Mutating a nanobody against a DUF2203 family protein

The target is a DUF2203 family protein from Chloroflexota, possibly a single domain of it: MERRQFTLDEANALVPWLEETFQRLANMRREQTDAQSRLDELLEHRGSNGSSSSNETMQQAQGNVDRLARLMEEGFQDILAEGIIVRDVATGLVDFPSQREGREVFLCWIRGEEPIDFWHETNRGFAHRQPL

Our starting nanobody, numbered sequentially rather than by an antibody scheme, is: QVQLVESGGGLVQAGGTLKLSCAASGSISGILIMAWYRQAPGKQRELVASITYFLLTNYADSVKGRFTISKDNAENTLYLRMNSLKPEDTAVYYCKAEKDGYPDEYDYWGQGTQVTVSS

This is the structural model for those sequences.
Amino acid sequence: MERRQFTLDEANALVPWLEETFQRLANMRREQTDAQSRLDELLEHRGSNGSSSSNETMQQAQGNVDRLARLMEEGFQDILAEGIIVRDVATGLVDFPSQREGREVFLCWIRGEEPIDFWHETNRGFAHRQPL
Amino acid sequence: QVQLVESGGGLVQAGGTLKLSCAASGSISGILIMAWYRQAPGKQRELVASITYFLLTNYADSVKGRFTISKDNAENTLYLRMNSLKPEDTAVYYCKAEKDGYPDEYDYWGQGTQVTVSS
């Protein structure tokens, strides 16, 4: 056994933090999408109007995309640092390695659930999860 | 499983431009990193550029300033815009996708597209 094993209580204690973290990631993702759209629009019009103020606005839009990328990566790495396995960032689906009857299983959580009520075998996924 | 299909390769003169595409399909939720690799004859496959789910990019030193990686969120398509191409850029270019998790710790690869830069 080479990775952190969670008890149910330990995993549940992290749920409020996971909810906050995924909400923060979702908010930054929306902001980044807006910044990327602005950059794409500016680049589309570049050949017809190469003004220096347009170049500075493109640099600002690119900087926003990059800054948000770094912030989101930091938040994502905080989840991984706890030993939590992220299965789907967009939906907020994670697995916690855990022990059940002497073998490793995954406690399964998706954003919006409270408390953690499901588990599955390590060779199965969300669709095959079972009640605790 | 993820399927990756590259396109856009071909023959181009030195100094020219190409745009590679990689369309991703299948169970694409959970892809955390997409990347372009290349392999010239007799050489090891090397990373060219990568982009994370959060659009954080990384480039090999040999292509910085000339190549741009991007991803279309709506189409799940990875791009590589290659400007100022040099003969040493000649290689088969491969698209790669990385997912996290068991048994999902698989790297997925496309079949590759040939890029040939004539001097």
């Amino acid at each position: 056994m080479e990775r952190r094993q969670f008890t149910l209580d330990e995993a549940n204690a992290l749920v409020p933090w996971l909810e906050e973290t995924f909400q923060r990631l979702a908010n930054m993702r929306r902001e980044q999408t807006d910044a990327q759209s602005r950059l794409d629009e500016l680049l589309e019009h570049r050949g017809s109007n190469g003004s220096s103020s347009s170049n500075e606005t493109m640099q600002q839009a690119q900087g926003n995309v990059d800054r948000l990328a770094r912030l989101m990566e930091e938040g994502f790495q905080d989840i991984l640092a706890e030993g939590i396995i992220v299965r789907d960032v967009a939906t907020g689906l994670v697995d916690f390695p855990s022990q059940r009857e002497g073998r490793e299983v995954f406690l399964c959580w998706i954003r919006g659930e409270e408390p953690i009520d499901f588990w599955h075998e390590t060779n199965r996924g969300f669709a095959h999860r079972q009640p605790l | 499983q993820v399927q990756l299909v590259e396109s856009g390769g071909g023959l181009v003169q030195a100094g020219g431009t190409l745009k590679l595409s990689c369309a991703a399909s299948g169970s694409i939720s959970g892809i955390l990193i997409m990347a372009w690799y290349r392999q010239a004859p007799g050489k090891q496959r090397e990373l060219v550029a990568s982009i994370t789910y959060f659009l954080l990019t990384n480039y090999a030193d040999s292509v910085k300033g000339r190549f741009t990686i991007s991803k279309d969120n709506a189409e799940n398509t990875l791009y590589l815009r290659m400007n100022s191409l040099k003969p040493e850029d000649t290689a088969v270019y491969y698209c790669k996708a990385e997912k996290d998790g068991y048994p999902d710790e698989y790297d997925y690869w496309g079949q590759g597209t040939q890029v040939t830069v004539s001097s």

All structures and binding effects here are computed predictions, and none comes from an experiment.

1. We begin with L32Y in CDR1, which is predicted to be beneficial. The binder's Leu32 rests against target Phe76. Tyrosine keeps that contact and adds a hydrogen bond to target Glu73, so a ring with a polar tip seems to suit both neighbors. Binder Tyr53 and Phe54 also pick up target Ala90 and Leu25, respectively. This mutant becomes the working design.

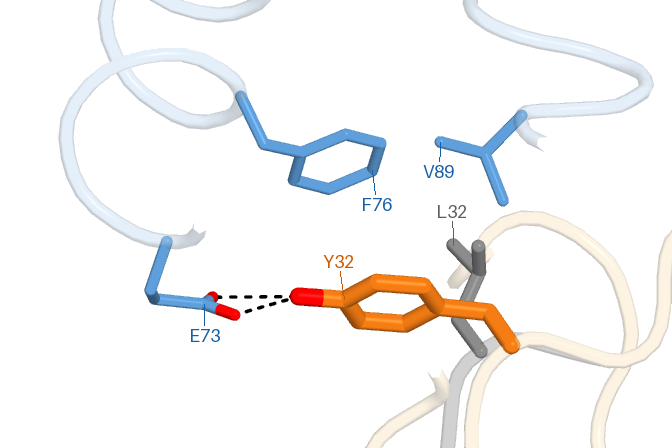
L32Y is shown with the old side chain in gray, the new one in orange, and target Glu73, Phe76 and Val89 in blue. Dashes in these pictures mark polar contacts in a single prediction; the text follows the consensus of the predictions, so the two can differ.

2. S29T with G30A is predicted to be neutral, and we keep neither. Threonine, like serine, offers a hydroxyl, and the hydrogen bond to target Asp88 survives. Alanine, like the glycine before it, only grazes the target around that residue.

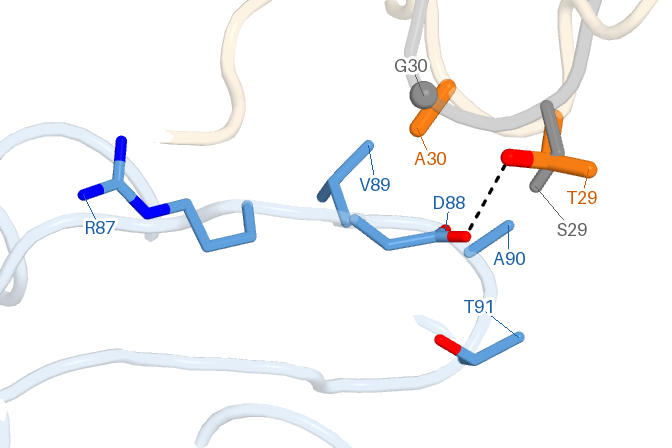
S29T and G30A appear beside target Arg87 through Thr91.

3. For G30S, the prediction is also neutral. The new serine brushes target Asp88, Val89 and Ala90, while binder Ser29 loses its hydrogen bond to Asp88, which suggests that this bond is dispensable. The working design stays as it is.

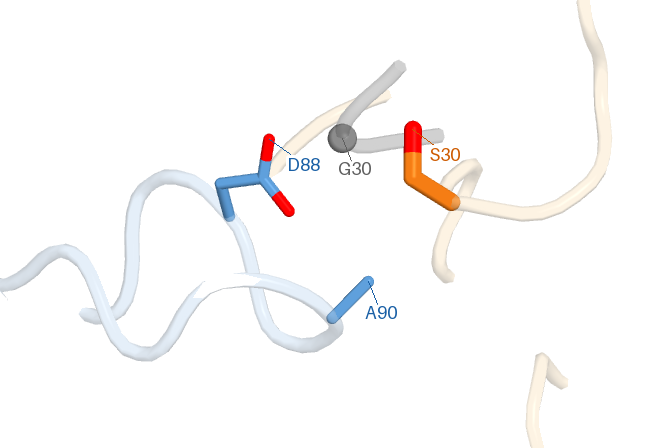
G30S is shown near target Asp88 and Ala90, with the old binder laid onto the new pose.

4. Pairing G30N with D100L in CDR3 is predicted to be beneficial. Binder Asp100 lies against target Val86 and Arg87, whereas leucine meets target Phe76, plausibly a good partner for a nonpolar side chain. Binder Asn30 makes only glancing contact, and the Ser29 hydrogen bond disappears. We cannot divide the credit, and both mutations go forward.

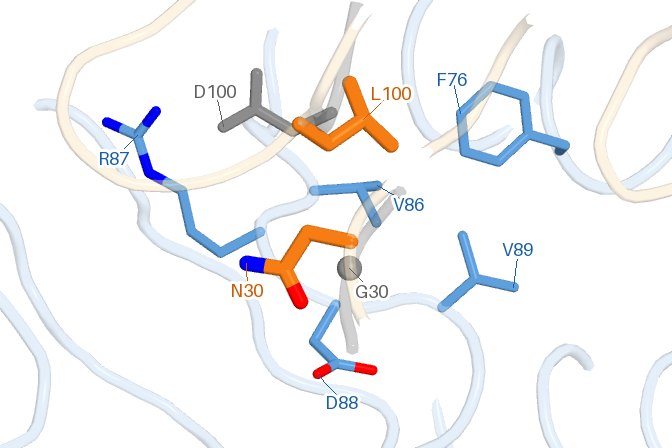
D100L and G30N appear with target Phe76 and Val86 through Val89.

5. The mutant carrying Y32D, L100F and D104Y is predicted to be strongly deleterious. Binder Asp32 loses the hydrogen bond to target Glu73 and most of the contact with Phe76, and its charge may repel the glutamate. Binder Phe100 reaches target Arg87 and Val89 as well as Phe76, while Tyr104 finds no lasting partner. Position 32 is a likely culprit, though not isolated, and we drop all three.

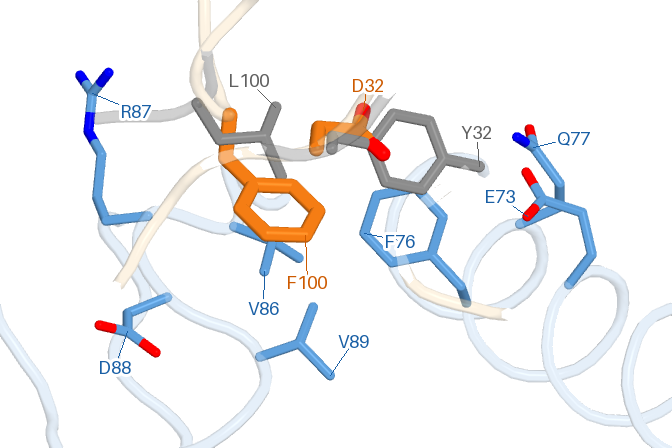
L100F and Y32D are drawn with target residues including Glu73, Phe76, Arg87 and Val89.

6. Y32M, L55I and D104G together also give a strongly deleterious prediction. Methionine still lies against target Phe76 but makes no hydrogen bond to Glu73, and binder Leu100 slips off Phe76. Isoleucine preserves the contact with target Gln32, while glycine gives up a faint one with Arg87 and may loosen CDR3. None is kept.

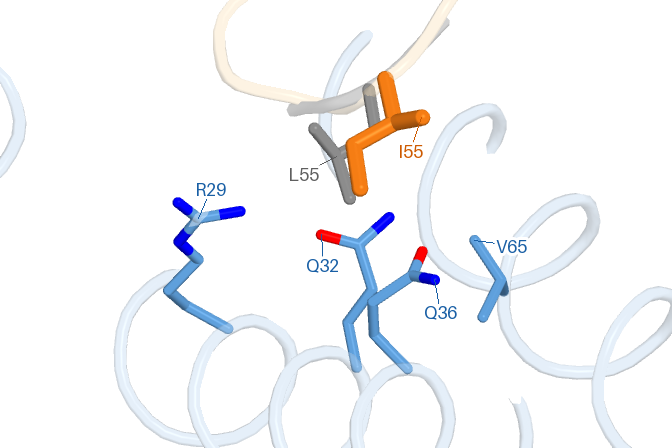
L55I is shown among target Arg29, Gln32, Gln36 and Val65.

7. The reversion Y32L is predicted to be deleterious. Leucine retains target Phe76, but the bond to Glu73 goes, as does the packing of binder Leu100 against Phe76. This single mutation suggests that hydrophobic contact alone does not replace tyrosine, so Tyr32 stays.

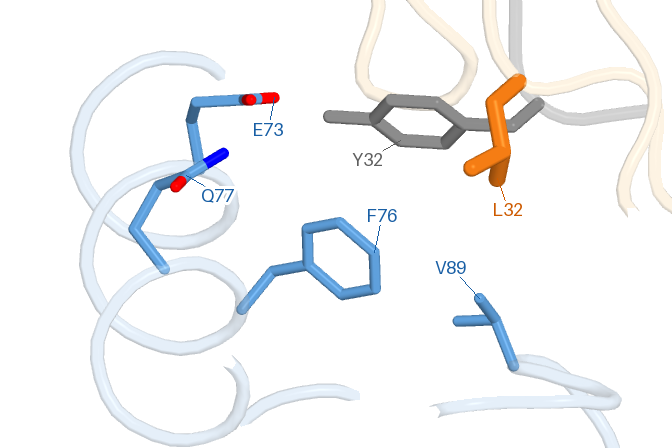
Y32L appears with target Glu73, Phe76, Gln77 and Val89.

8. Now take N58D in CDR2 with E98L and E105P in CDR3, a combination predicted to be beneficial. None of these positions holds a stable target contact before or after, so their own contacts do not explain the gain. Elsewhere, binder Asn30 now hydrogen-bonds to the backbone of target Arg87 and Val89 and leans on Asp88, while Leu100 eases away from target Phe76. An indirect effect of loop shape or charge is possible. All three join the working design.

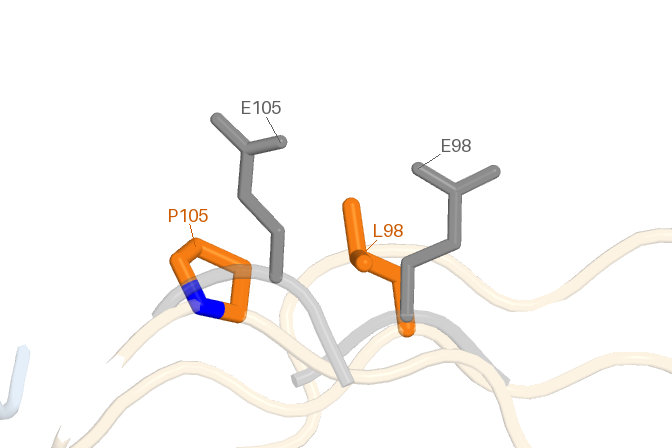
E105P and E98L are shown, with no target residue close enough to draw.

9. F54I, L100F and G101K are jointly predicted to be strongly deleterious, and we discard them. In the working design, Phe54 nestles among target Met72, Phe76 and Val89, Leu100 skims the surface, and the Gly101 backbone hydrogen-bonds to target Arg87. The mutant cannot be placed reliably, so we can only suspect the lost ring at 54, or a lysine too close to that arginine.

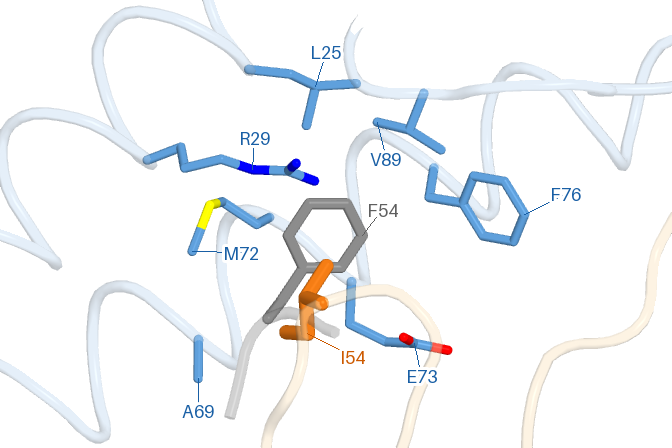
F54I is drawn with target residues including Met72, Phe76 and Val89.

10. With Y32G, the predicted effect is deleterious. Removing the side chain removes the contacts with target Glu73 and Phe76, and binder Tyr53 stops packing against target Arg29. We again retain the tyrosine.

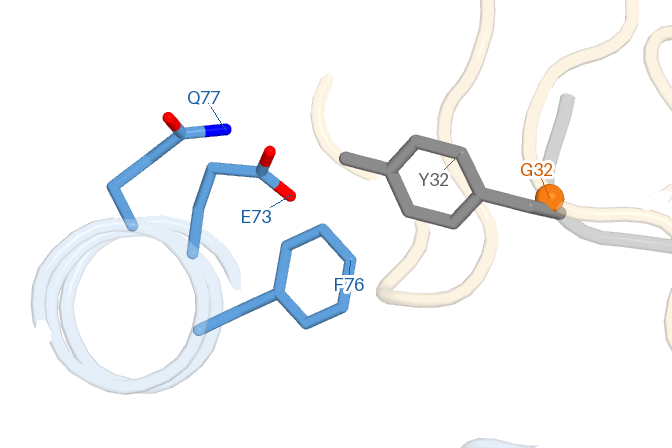
Y32G appears beside target Glu73, Phe76 and Gln77.

11. F54L plus L100E is predicted to be strongly deleterious. It takes an aromatic ring out of the target's hydrophobic patch and introduces a charge where leucine grazes target Phe76, Val86, Arg87 and Val89. Either could hurt, but no trustworthy binding arrangement emerges to inspect. The working design stands.

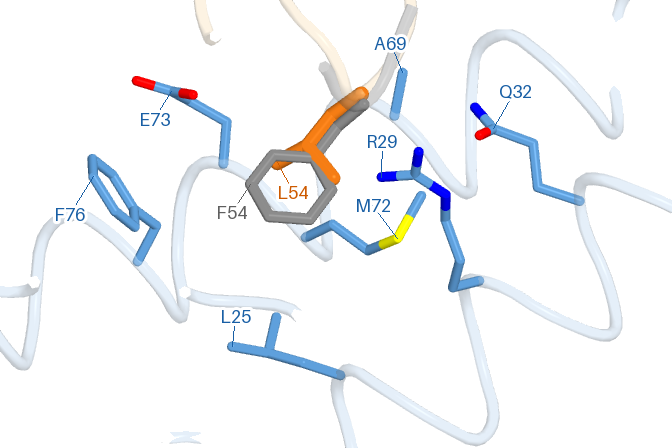
F54L is shown with target residues including Gln32, Met72 and Phe76.

12. For N30S, Y32S and Y53F, the prediction is strongly deleterious. Binder Ser30 lacks asparagine's hydrogen bonds to the target backbone, and Ser32 holds neither target Glu73 nor Phe76. Binder Gly101 also loses its backbone pairing with target Arg87. Phe53 keeps tyrosine's contacts with target Arg29 and Val89, so the short serines look more responsible. We take none forward.

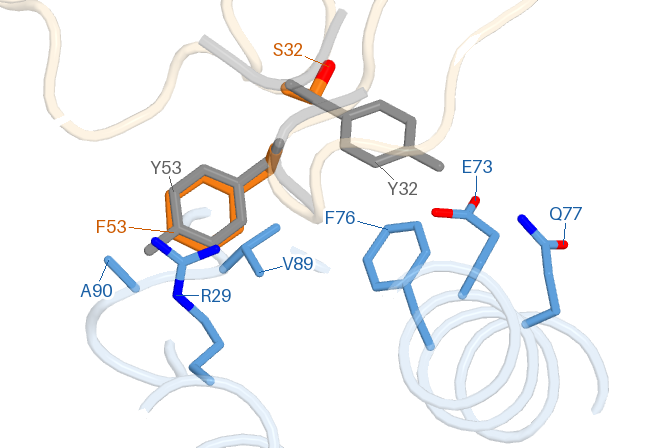
Y53F and Y32S appear with target residues including Arg29, Glu73, Phe76 and Val89.

13. F54L on its own is predicted to be strongly deleterious. Leucine keeps the backbone hydrogen bond to target Gln32 and the contact with Met72, but loses Phe76 and Val89. Binder Tyr53 also lets go of target Arg29, and Asn30 loses its bond to target Val89. The ring apparently spans this patch and steadies its neighbors, so Phe54 remains.

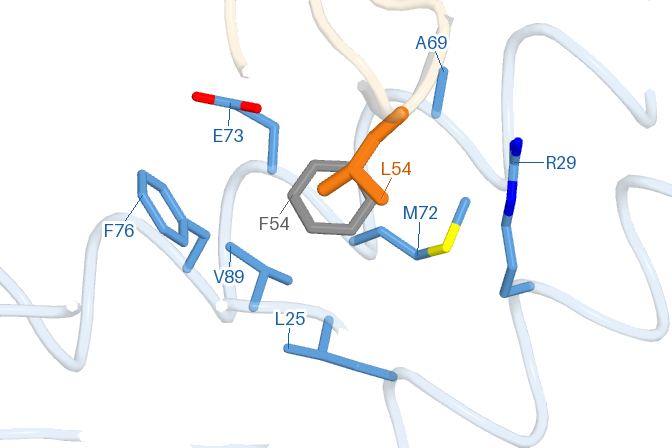
F54L is drawn among target residues including Arg29, Met72, Phe76 and Val89.

14. L100I comes out as neutral in the prediction. Both isomers touch target Val86, Arg87 and Val89 only lightly, which may be why branching matters little. Binder Asn30 and Gly101 each lose a hydrogen bond to the target backbone without evident cost. We stay with leucine.

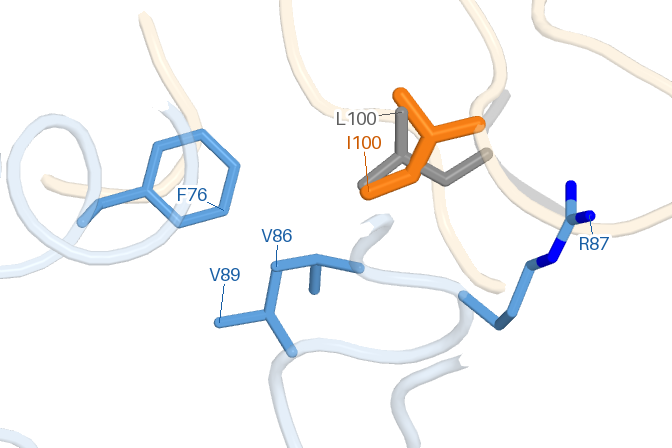
L100I appears near target Phe76, Val86, Arg87 and Val89.

15. Combining F54W with L56V is predicted to be deleterious. Tryptophan keeps phenylalanine's partners and adds target Leu25, Arg29 and Glu73, while valine holds target Ala69 and Glu73 but loses Arg70. The larger ring may fit awkwardly, or valine may be too short. Broader contact is evidently no guarantee, and neither is adopted.

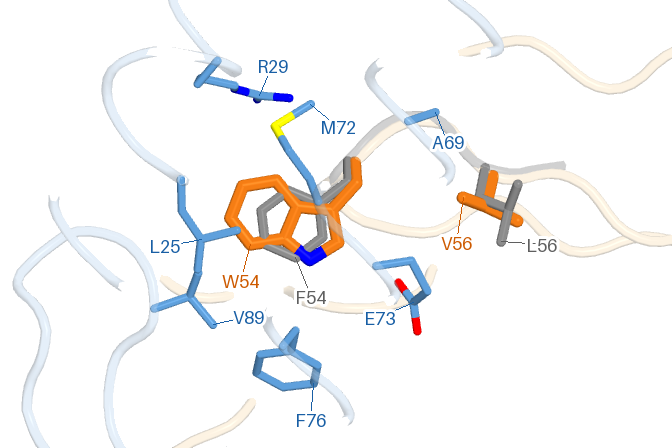
F54W and L56V are shown with target residues including Leu25, Ala69, Met72 and Glu73.

16. Y53F with Y102L has a deleterious predicted effect. Binder Tyr102 lies against target Arg87, Asp95, His120 and Gly125, hydrogen-bonding to the aspartate and histidine. Leucine, with no ring or hydroxyl, keeps only Arg87 and Gly125. Binder Phe53 loses target Arg29 this time, so both mutations may contribute, and both tyrosines stay.

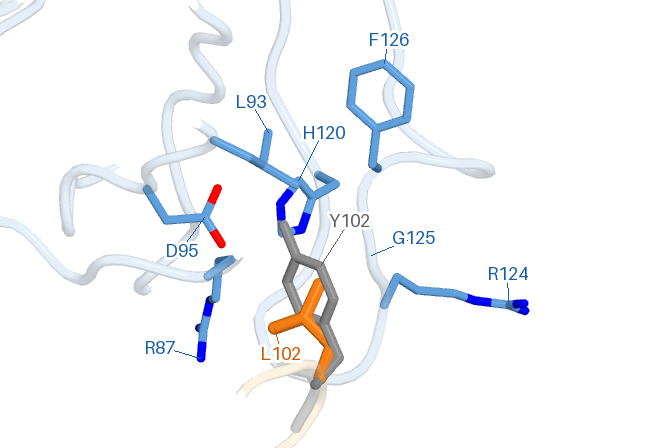
Y102L is drawn with target residues including Arg87, Asp95, His120 and Gly125.

17. L56Q together with L100R is predicted to be strongly deleterious, and we set it aside. Binder Leu56 sits along target Ala69, Arg70 and Glu73, where glutamine may be too polar, and an arginine at 100 could repel target Arg87. Both ideas are tentative, since the mutant has no dependable modelled position on the target.

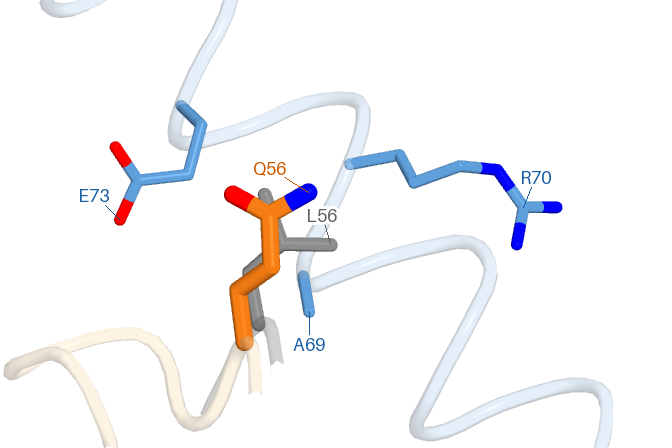
L56Q appears beside target Ala69, Arg70 and Glu73.

The best design overall carries G30N, L32Y, N58D, E98L, D100L and E105P. Its interface is modelled with confidence, and it is predicted to be a large improvement on the start: QVQLVESGGGLVQAGGTLKLSCAASGSISNIYIMAWYRQAPGKQRELVASITYFLLTDYADSVKGRFTISKDNAENTLYLRMNSLKPEDTAVYYCKALKLGYPDPYDYWGQGTQVTVSS

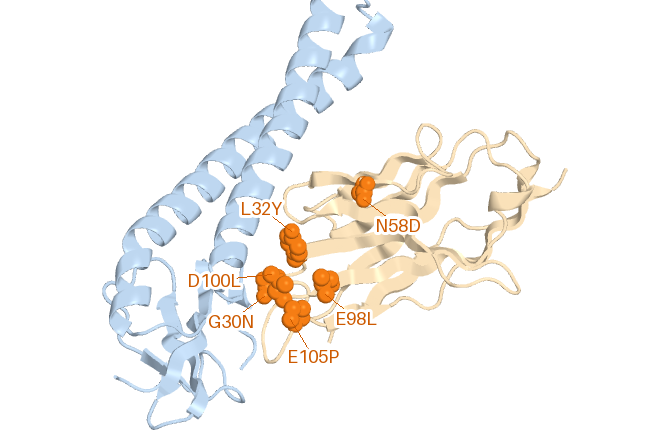
The final complex is shown with the target in pale blue, the binder in pale orange, and the side chains that differ from the start as orange spheres.

So what does this target want? The predictions favor aromatic side chains around target Phe76: phenylalanine at binder position 54, bridging Met72, Phe76 and Val89, and tyrosine at 32, which also hydrogen-bonds to target Glu73. Beside them, binder Tyr53, Leu55 and Leu56 cover the target's helices. The more polar surface suits hydrogen-bonding partners, with binder Asn30 reaching the backbone of target Arg87 and Val89, Gly101 pairing with Arg87, and Tyr102 engaging target Asp95 and His120. Leucine or isoleucine serves at binder position 100, and Asp58, Leu98 and Pro105 are favored as a group despite lacking steady contacts.

The predictions argue most clearly against trading binder Phe54 for leucine, or Tyr32 for a small or aliphatic residue. With less certainty, because these mutations come in combinations, they also discourage charge at 100, tryptophan at 54, a shorter or polar side chain at 56, and replacing Gly101 or Tyr102.